# Side-chain substitutions in a minibinder for a CpXC protein

The target was the CpXC protein from Pseudobutyrivibrio.

Target sequence: MGLFDTFWGDFRCQNCGEVFRFEEQTKEYERSLNNYNIGDYVDKGDKNYFFDFVQECPKCKANNDISVAIRRGQYVGVYPSKEARNINILELDNISEKTEEKGDKMMKQRLGEFLNMTTADDHFFINVQKKREQIYFGYNNEMPEEIKEKYYIDGIYLDFASEALGIEVSDKAGE

Starting minibinder: MKLTKEERRRKRMERLAKIAIALVLKYKLERGRINERTYRRLYREYVEHPERIYKYFYYRIPQ

The two are predicted to dock like this:
């Protein structure tokens, strides 16, 4: 009997839209209780493939077929399995094209600086959340400056329930 | 022009997907994670065709 390793990630349930964190044990790698998160290497970095599994949504209990992308040995993404079949894995990014470079970790980007990267002249609905608490919901161009200066970007998604751009934030620039 | 509710919703979500994907690509470019050639290729493939991935879109910013 061997130990196992674990894939960790976030996935949007294809039935109800709930974003949940999955953990998927596997015996296909080192079996040394490794925790693989996006950006981690699972093997020597010479193979490209999807690793498939099923996870139950914690909210609606629907089964979700999930594929994690392994590009040159790096865990680089999470996709619904039926869409993974249509992805050319060689076109996916590695998390860092300079993965062997040893530099300081970059500080998190402020919400306002991130939003200023858009070139859209139009406004759109935006849902800003911190740990599932709504910080702001409204048009991006009406967001108070104090919110844009106070919070830092952790993630971006499409909020289908609110028909808005979804943004996860935190209070802290690092860690 | 008279679209159904579902068609209007889909059009809105596709527009949001264009914005979201473009932001992620611009972020990757500014952080040096992709070069200009890769940025243009991915923009052409996904921002110009958001229907390909918009319903699966979720990007955690690794900082």
């Amino acid at each position: 009997m061997g130990l196992f390793d674990t894939f960790w990630g976030d996935f949007r349930c294809q039935n109800c839209g709930e974003v949940f964190r999955f953990e998927e044990q596997t015996k296909e790698y080192e079996r040394s209780l490794n925790n693989y998160n996006i950006g981690d290497y699972v093997d020597k970095g010479d193979k490209n493939y999807f690793f498939d599994f099923v996870q139950e949504c914690p909210k609606c209990k629907a089964n979700n077929d999930i594929s994690v992308a392994i590009r040159r040995g790096q865990y680089v993404g999470v996709y619904p399995s039926k869409e993974a079949r249509n992805i050319n894995i060689l076109e996916l990014d590695n998390i860092s094209e300079k993965t062997e470079e040893k530099g300081d970790k970059m500080m998190k980007q402020r919400l306002g600086e991130f939003l200023n990267m858009t070139t859209a002249d139009d406004h759109f609905f935006i849902n800003v959340q911190k740990k599932r608490e709504q910080i702001y919901f409204g048009y991006n161009n009406e967001m108070p400056e104090e919110i844009k200066e106070k919070y830092y970007i952790d993630g971006i998604y499409l909020d289908f329930a609110s028909e808005a751009l979804g943004i996860e934030v935190s209070d802290k620039a690092g860690e | 022009m008279k679209l159904t509710k579902e068609e209007r919703r889909r059009k809105r979500m596709e527009r949001l997907a264009k914005i979201a994907i473009a932001l992620v690509l611009k972020y990757k470019l500014e952080r040096g994670r992709i070069n200009e050639r890769t940025y243009r290729r991915l923009y052409r493939e996904y921002v110009e065709h958001p229907e390909r991935i918009y319903k699966y879109f979720y990007y955690r910013i690794p900082q």

The structures were computed, and every effect on binding is a judgment from how a model rated the interface, with nothing measured.

## Leucine 23 to tyrosine, phenylalanine 57 to tyrosine

This mutant was a far poorer predicted binder than the starting design, our parent. Leu23, in the binder's first helix, had rested against target Phe114, Met117, Thr118 and Ile156. Tyrosine gained hydrogen bonds to target Asp122 and the Met117 backbone but left Ile156, and the pose shifted. In the binder's tail, Tyr57 abandoned the target strand from Ile156 to Leu158. The new polar contacts apparently could not repay the lost packing.

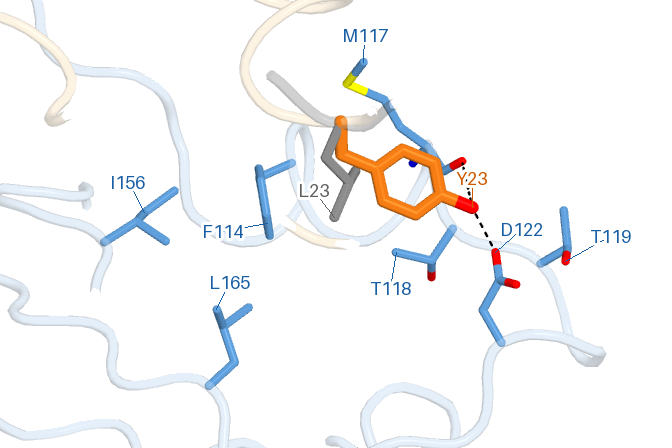
Leucine 23 to tyrosine near target Phe114, Met117 and Asp122, with the old side chain gray, the new one orange and target residues blue. Each close-up shows one of several predicted models, with close polar atoms joined by dashes; the text goes by what most predictions agree on, which may be fewer bonds.

## Leucine 23 to phenylalanine, arginine 31 to tryptophan, glutamate 45 to arginine

Predicted affinity was lower. Phe23 reached target Leu115 and Leu165 but let go of Met117, and the binder moved. Trp31 lost arginine's hydrogen bond to the target's Met107 backbone. Arg45 removed a like-charge encounter with target Glu91, but any benefit seems to have been outweighed.

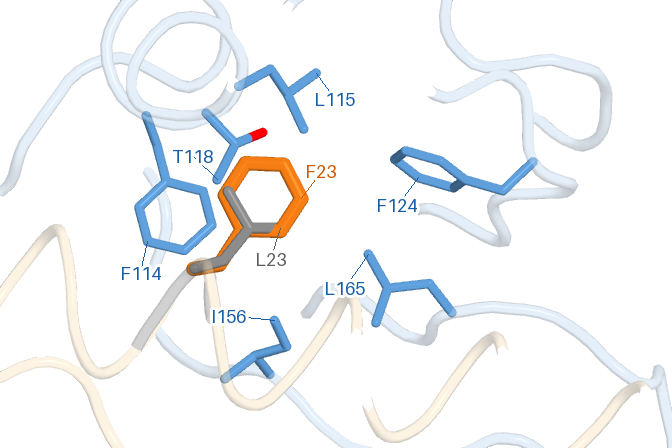
Leucine 23 to phenylalanine near target Phe114, Leu115 and Leu165, with the old binder laid onto the new pose.

## Alanine 20 to leucine, isoleucine 61 to phenylalanine

The predicted effect was positive, and this mutant became the parent. Let's look at both sites. In the first helix, Ala20 had touched only target Ile156, whereas leucine also reached Tyr157, Leu158 and Leu165. In the tail, Phe61 kept its backbone hydrogen bond to target Asp154 and extended its packing to Phe114, Gly155 and Ile156. Both plausibly filled spare hydrophobic space, though we cannot divide the credit.

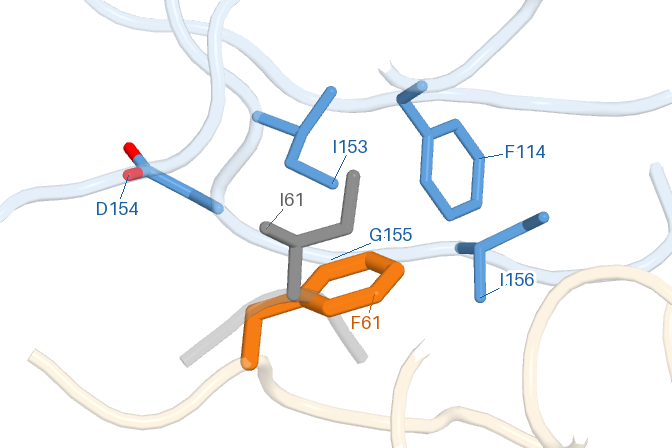
Isoleucine 61 to phenylalanine beside target Phe114 and the stretch from Ile153 to Ile156.

## Leucine 20 to glutamate, leucine 23 to isoleucine, leucine 42 to alanine

Together these were predicted to be severely damaging. The model could not place the binder reliably, so we can reason only from the parent. Glutamate would bring charge into Leu20's greasy site, isoleucine would branch closer to the backbone at 23, and alanine would shorten the side chain through which the second helix met target Phe4.

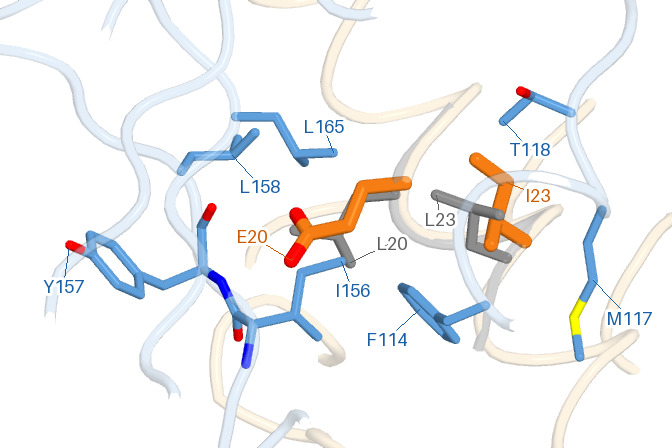
Leucine 20 to glutamate and leucine 23 to isoleucine, laid onto the parent's pose near target Phe114, Ile156 and Leu165.

## Arginine 9 to lysine, glutamate 36 to arginine

This pair was predicted to be tolerated, and the parent stayed. Lys9, early in the first helix, lost the salt bridge to target Glu163 but still lay against it and hydrogen bonded to the Phe160 backbone. Binder position 36 had no lasting target contact either way. The salt bridge looked dispensable.

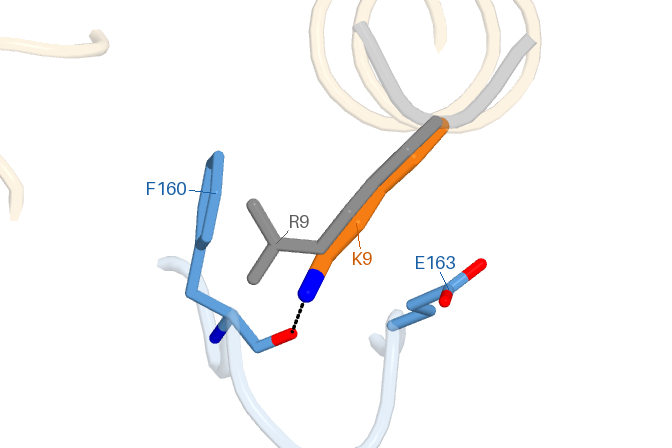
Arginine 9 to lysine near target Phe160 and Glu163, with the old binder laid onto the new pose.

## Tyrosine 27 to aspartate, lysine 55 to tyrosine, tyrosine 58 to phenylalanine

The mutant was greatly inferior by the score. The binder's Tyr27 had covered target Gln109, Phe114 and Met117, and the short, charged aspartate held none of them. Tyr55 traded target Phe160 for Glu83, while Phe58 lacked the hydroxyl that had bonded to target Glu168. Uncovering the hydrophobic patch is a likely cause, though it was not isolated.

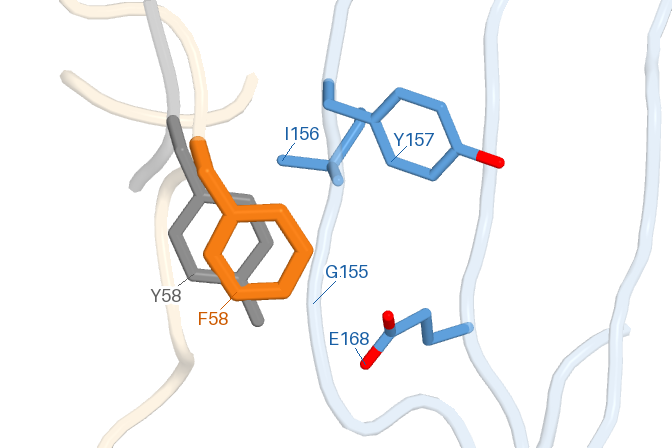
Tyrosine 58 to phenylalanine near target Tyr157 and Glu168, with the old binder laid onto the new pose.

## Leucine 23 to tyrosine, lysine 26 to glutamate, glutamine 63 to asparagine

Here we had a poorer predicted binder. Tyr23 left target Met117 for Leu115, Phe124 and Leu165, and the pose moved again. Glu26 still leaned on Met117 but no change helped at the binder's tip, where Asn63 only grazed the target, as glutamine had. A ring at 23 may be hard to fit without displacing the binder.

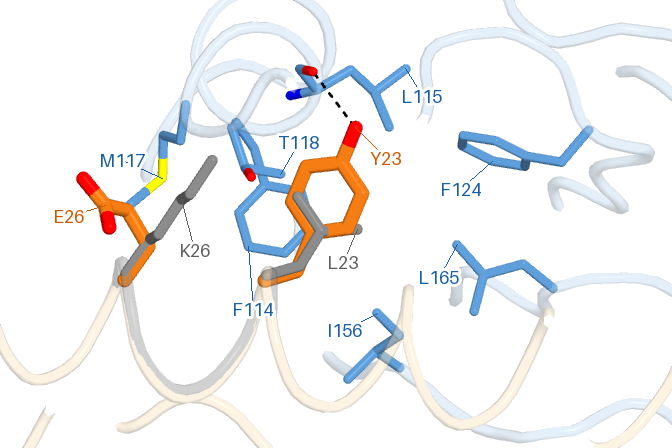
Leucine 23 to tyrosine and lysine 26 to glutamate near target Phe114, Leu115 and Met117, with the old binder laid onto the new pose.

## Glutamate 30 to lysine, tyrosine 54 to aspartate, lysine 55 to proline

Predicted affinity was higher, and all three substitutions were carried forward in a new parent. The local contacts hardly tell us why: Lys30 stayed on target Met117, Pro55 stayed on Phe160, and Asp54 lost touch with Met1. Elsewhere, binder Arg41 gained a salt bridge to target Glu23, binder Tyr46 bonded to the target's Gly2 backbone, and binder Phe57 met target Leu3. Proline may have stiffened the loop, and lysine may suit this acidic target.

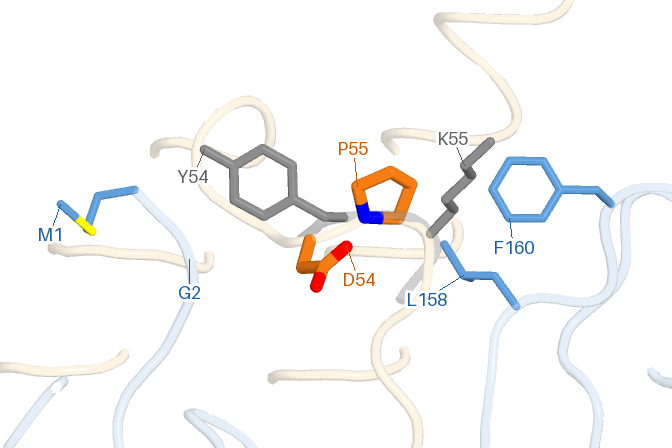
Lysine 55 to proline and tyrosine 54 to aspartate, with target Met1, Gly2, Leu158 and Phe160.

## Leucine 42 to arginine, tyrosine 59 to phenylalanine, phenylalanine 61 to glutamine

The predicted effect was strongly negative. Arg42 left target Phe4, and Gln61 kept its backbone bond but packed only against target Ile153. The pose shifted, and binder Arg41 lost its salt bridge. Since Phe59 preserved tyrosine's contacts with target Ile156, suspicion falls on the two hydrophobic side chains that turned polar.

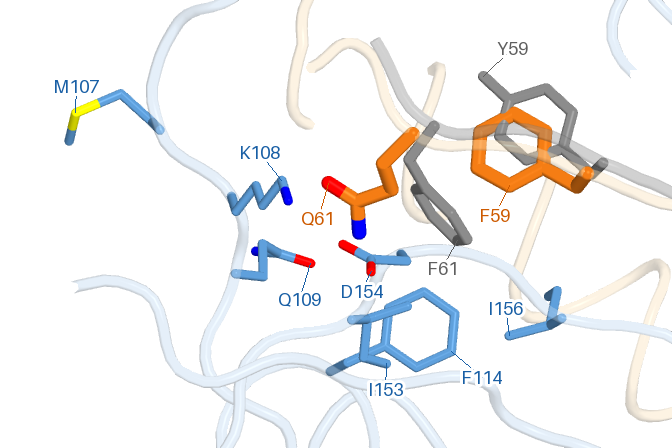
Phenylalanine 61 to glutamine and tyrosine 59 to phenylalanine near target Phe114, Ile153 and Ile156, with the old binder laid onto the new pose.

## Leucine 23 to arginine, tyrosine 59 to glycine

This mutant's predicted affinity was much lower. Arg23 formed a salt bridge with target Asp122, but it brought charge onto a hydrophobic patch, and neighboring binder Tyr27 lost target Phe114. Gly59 gave up both packing and backbone pairing with target Ile156, perhaps because glycine left the tail too flexible.

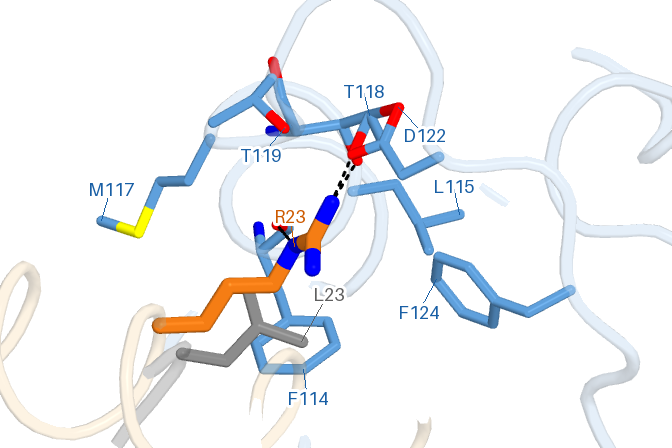
Leucine 23 to arginine near target Phe114, Met117, Asp122 and Phe124.

## Arginine 9 to lysine, arginine 31 to lysine, glutamate 36 to arginine

The predicted effect was neutral, so the parent remained. Lys9 kept only its packing on target Glu163, Lys31 lost the hydrogen bond to the target's Met107 backbone, and Arg36 stayed clear of the interface. These polar links at either end of the first helix seemed to carry little weight.

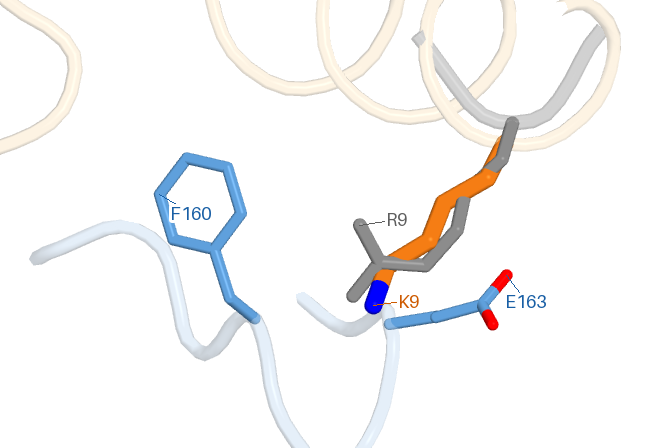
Arginine 9 to lysine beside target Phe160 and Glu163.

## Arginine 9 to lysine, tyrosine 56 to threonine

By the score, this mutant was level with the parent and did not replace it. Lys9 again dropped the salt bridge, this time retaining its bond to the target's Phe160 backbone. Neither side chain at binder loop position 56 engaged the target consistently, which probably explains why the ring could go.

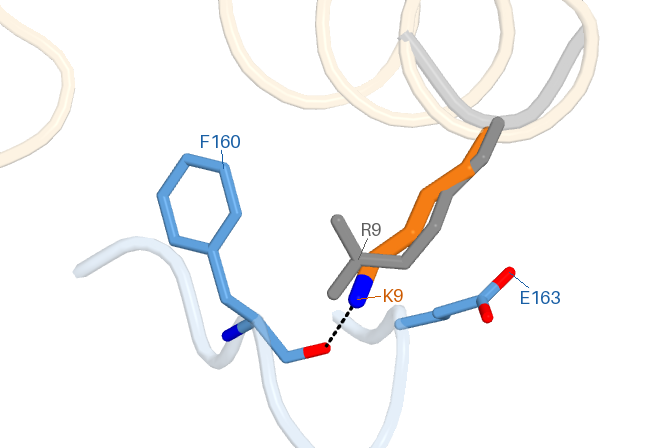
Arginine 9 to lysine, with target Phe160 and Glu163.

## Arginine 41 to lysine, tyrosine 58 to methionine, tyrosine 59 to glutamine

All three together were predicted to be tolerated, though none was adopted. Lys41 lost the salt bridge to target Glu23. Met58 lost the bond to target Glu168 but still lay on Tyr157, and its backbone bonded to Ser32. Notice that Gln59 kept both packing and backbone pairing with target Ile156, suggesting that the pairing matters more than a ring.

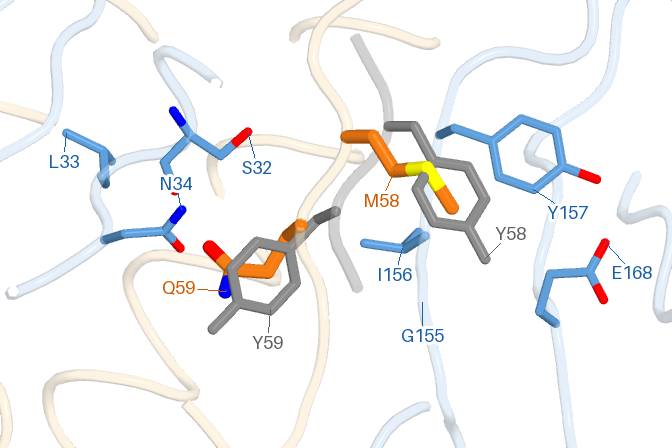
Tyrosine 58 to methionine and tyrosine 59 to glutamine near target Ser32, Ile156, Tyr157 and Glu168.

## Arginine 9 to lysine, glutamate 14 to isoleucine

Predicted affinity was essentially unchanged, and so was the parent. Lys9 still met target Phe160 and Glu163 without a salt bridge. Binder position 14 made no persistent target contact, so the added hydrophobic surface presumably had nothing to bury against.

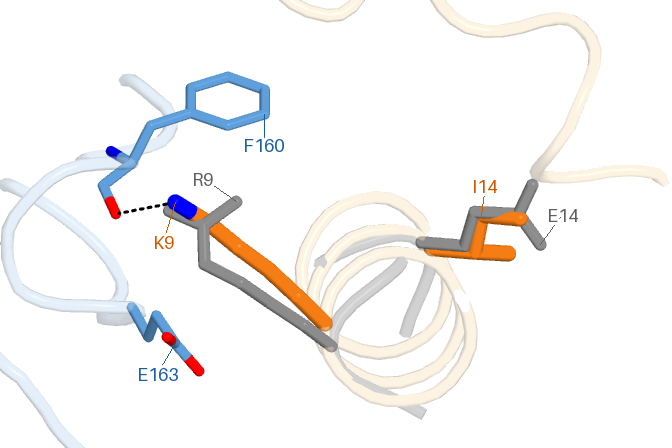
Arginine 9 to lysine and glutamate 14 to isoleucine, with target Phe160 and Glu163.

## Leucine 42 to lysine, arginine 52 to glutamate

This pair was predicted to be damaging. Lys42 left target Phe4, and Glu52 lost arginine's faint touch on target Met1 and Gly2. Binder Arg41 and Tyr46 also lost their polar links. Leu42 may therefore help seat the second helix, although it never changed alone.

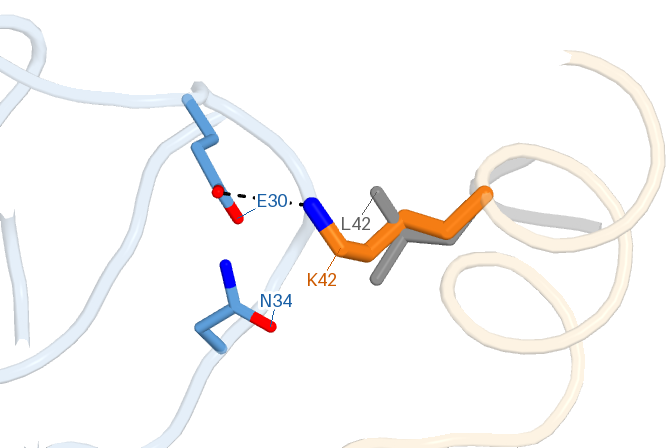
Leucine 42 to lysine near target Glu30 and Asn34, with the old binder laid onto the new pose.

## Methionine 13 to asparagine, threonine 38 to tyrosine

The mutant was inferior by the score. In the first helix, the shorter Asn13 still touched target Phe160 but no longer Glu163. In the second, Tyr38 merely lay against target Glu23, where threonine had made a hydrogen bond. Either loss could have been responsible.

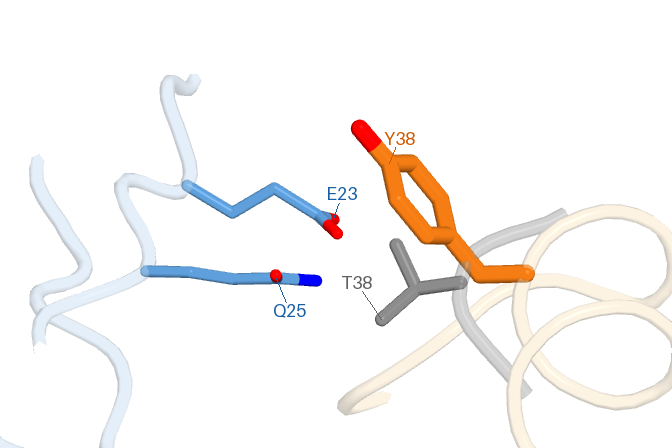
Threonine 38 to tyrosine beside target Glu23 and Gln25.

## Leucine 23 to glutamine, phenylalanine 61 to valine

The result was a much poorer predicted binder. Gln23 kept leucine's neighbors and added a bond to the target's Phe114 backbone, but it put an amide on a greasy surface. Val61 retained backbone pairing yet fell short of target Phe114, Gly155 and Ile156. Both probably weakened the hydrophobic center.

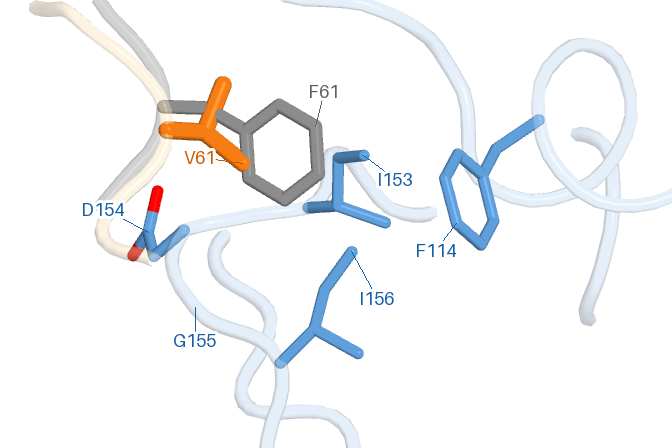
Phenylalanine 61 to valine near target Phe114, Ile153 and Ile156.

## Arginine 12 to proline, tyrosine 58 to phenylalanine, phenylalanine 61 to tyrosine

Predicted affinity was far lower. Pro12 lost the salt bridge to target Glu163 and probably distorted the first helix, since binder Arg9 lost contacts too. Phe58 kept its packing without the bond to target Glu168. Tyr61 hydrogen bonded to target Gln109 but left Phe114, so its hydroxyl may have drawn the ring out of place.

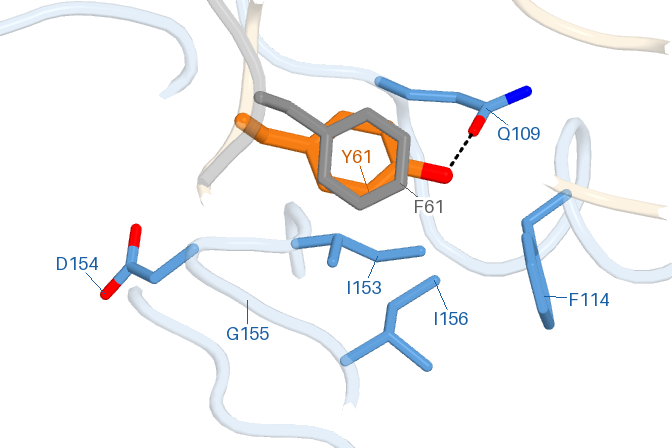
Phenylalanine 61 to tyrosine near target Gln109, Phe114 and Ile156.

## What this target wants from a binder

The best design carried Leu20, Lys30, Asp54, Pro55 and Phe61. It was a far better predicted binder than the start, with a confidently modelled interface.

Final sequence: MKLTKEERRRKRMERLAKILIALVLKYKLKRGRINERTYRRLYREYVEHPERIDPYFYYRFPQ

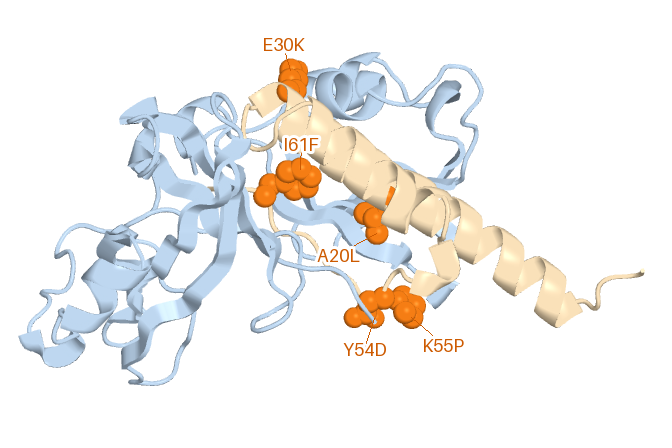
The final complex, with the target pale blue, the binder pale orange and side chains that differ from the start as orange spheres.

So what did the predictions favor? Above all, hydrophobic cover for the target's Phe114 and Met117 helix and its Ile153 to Leu158 strand. On the binder, that meant leucine at 20 and 23, tyrosine at 27 and phenylalanine at 61, with Leu42 against target Phe4. They also favored backbone pairing from binder positions 59 and 61 to target Ile156 and Asp154, and keeping Met13 and Thr38.

The predictions left room at binder positions 14, 36 and 56, for lysine at 9, 31 and 41, and for methionine at 58 with glutamine at 59. They disfavored mutants with charged or polar replacements at the hydrophobic positions, any tested replacement of Leu23, valine or tyrosine at 61, glycine at 59 or proline at 12. Substitutions always came in groups, so these preferences remain inferences, but a new hydrogen bond or salt bridge repeatedly failed to make up for disturbed packing.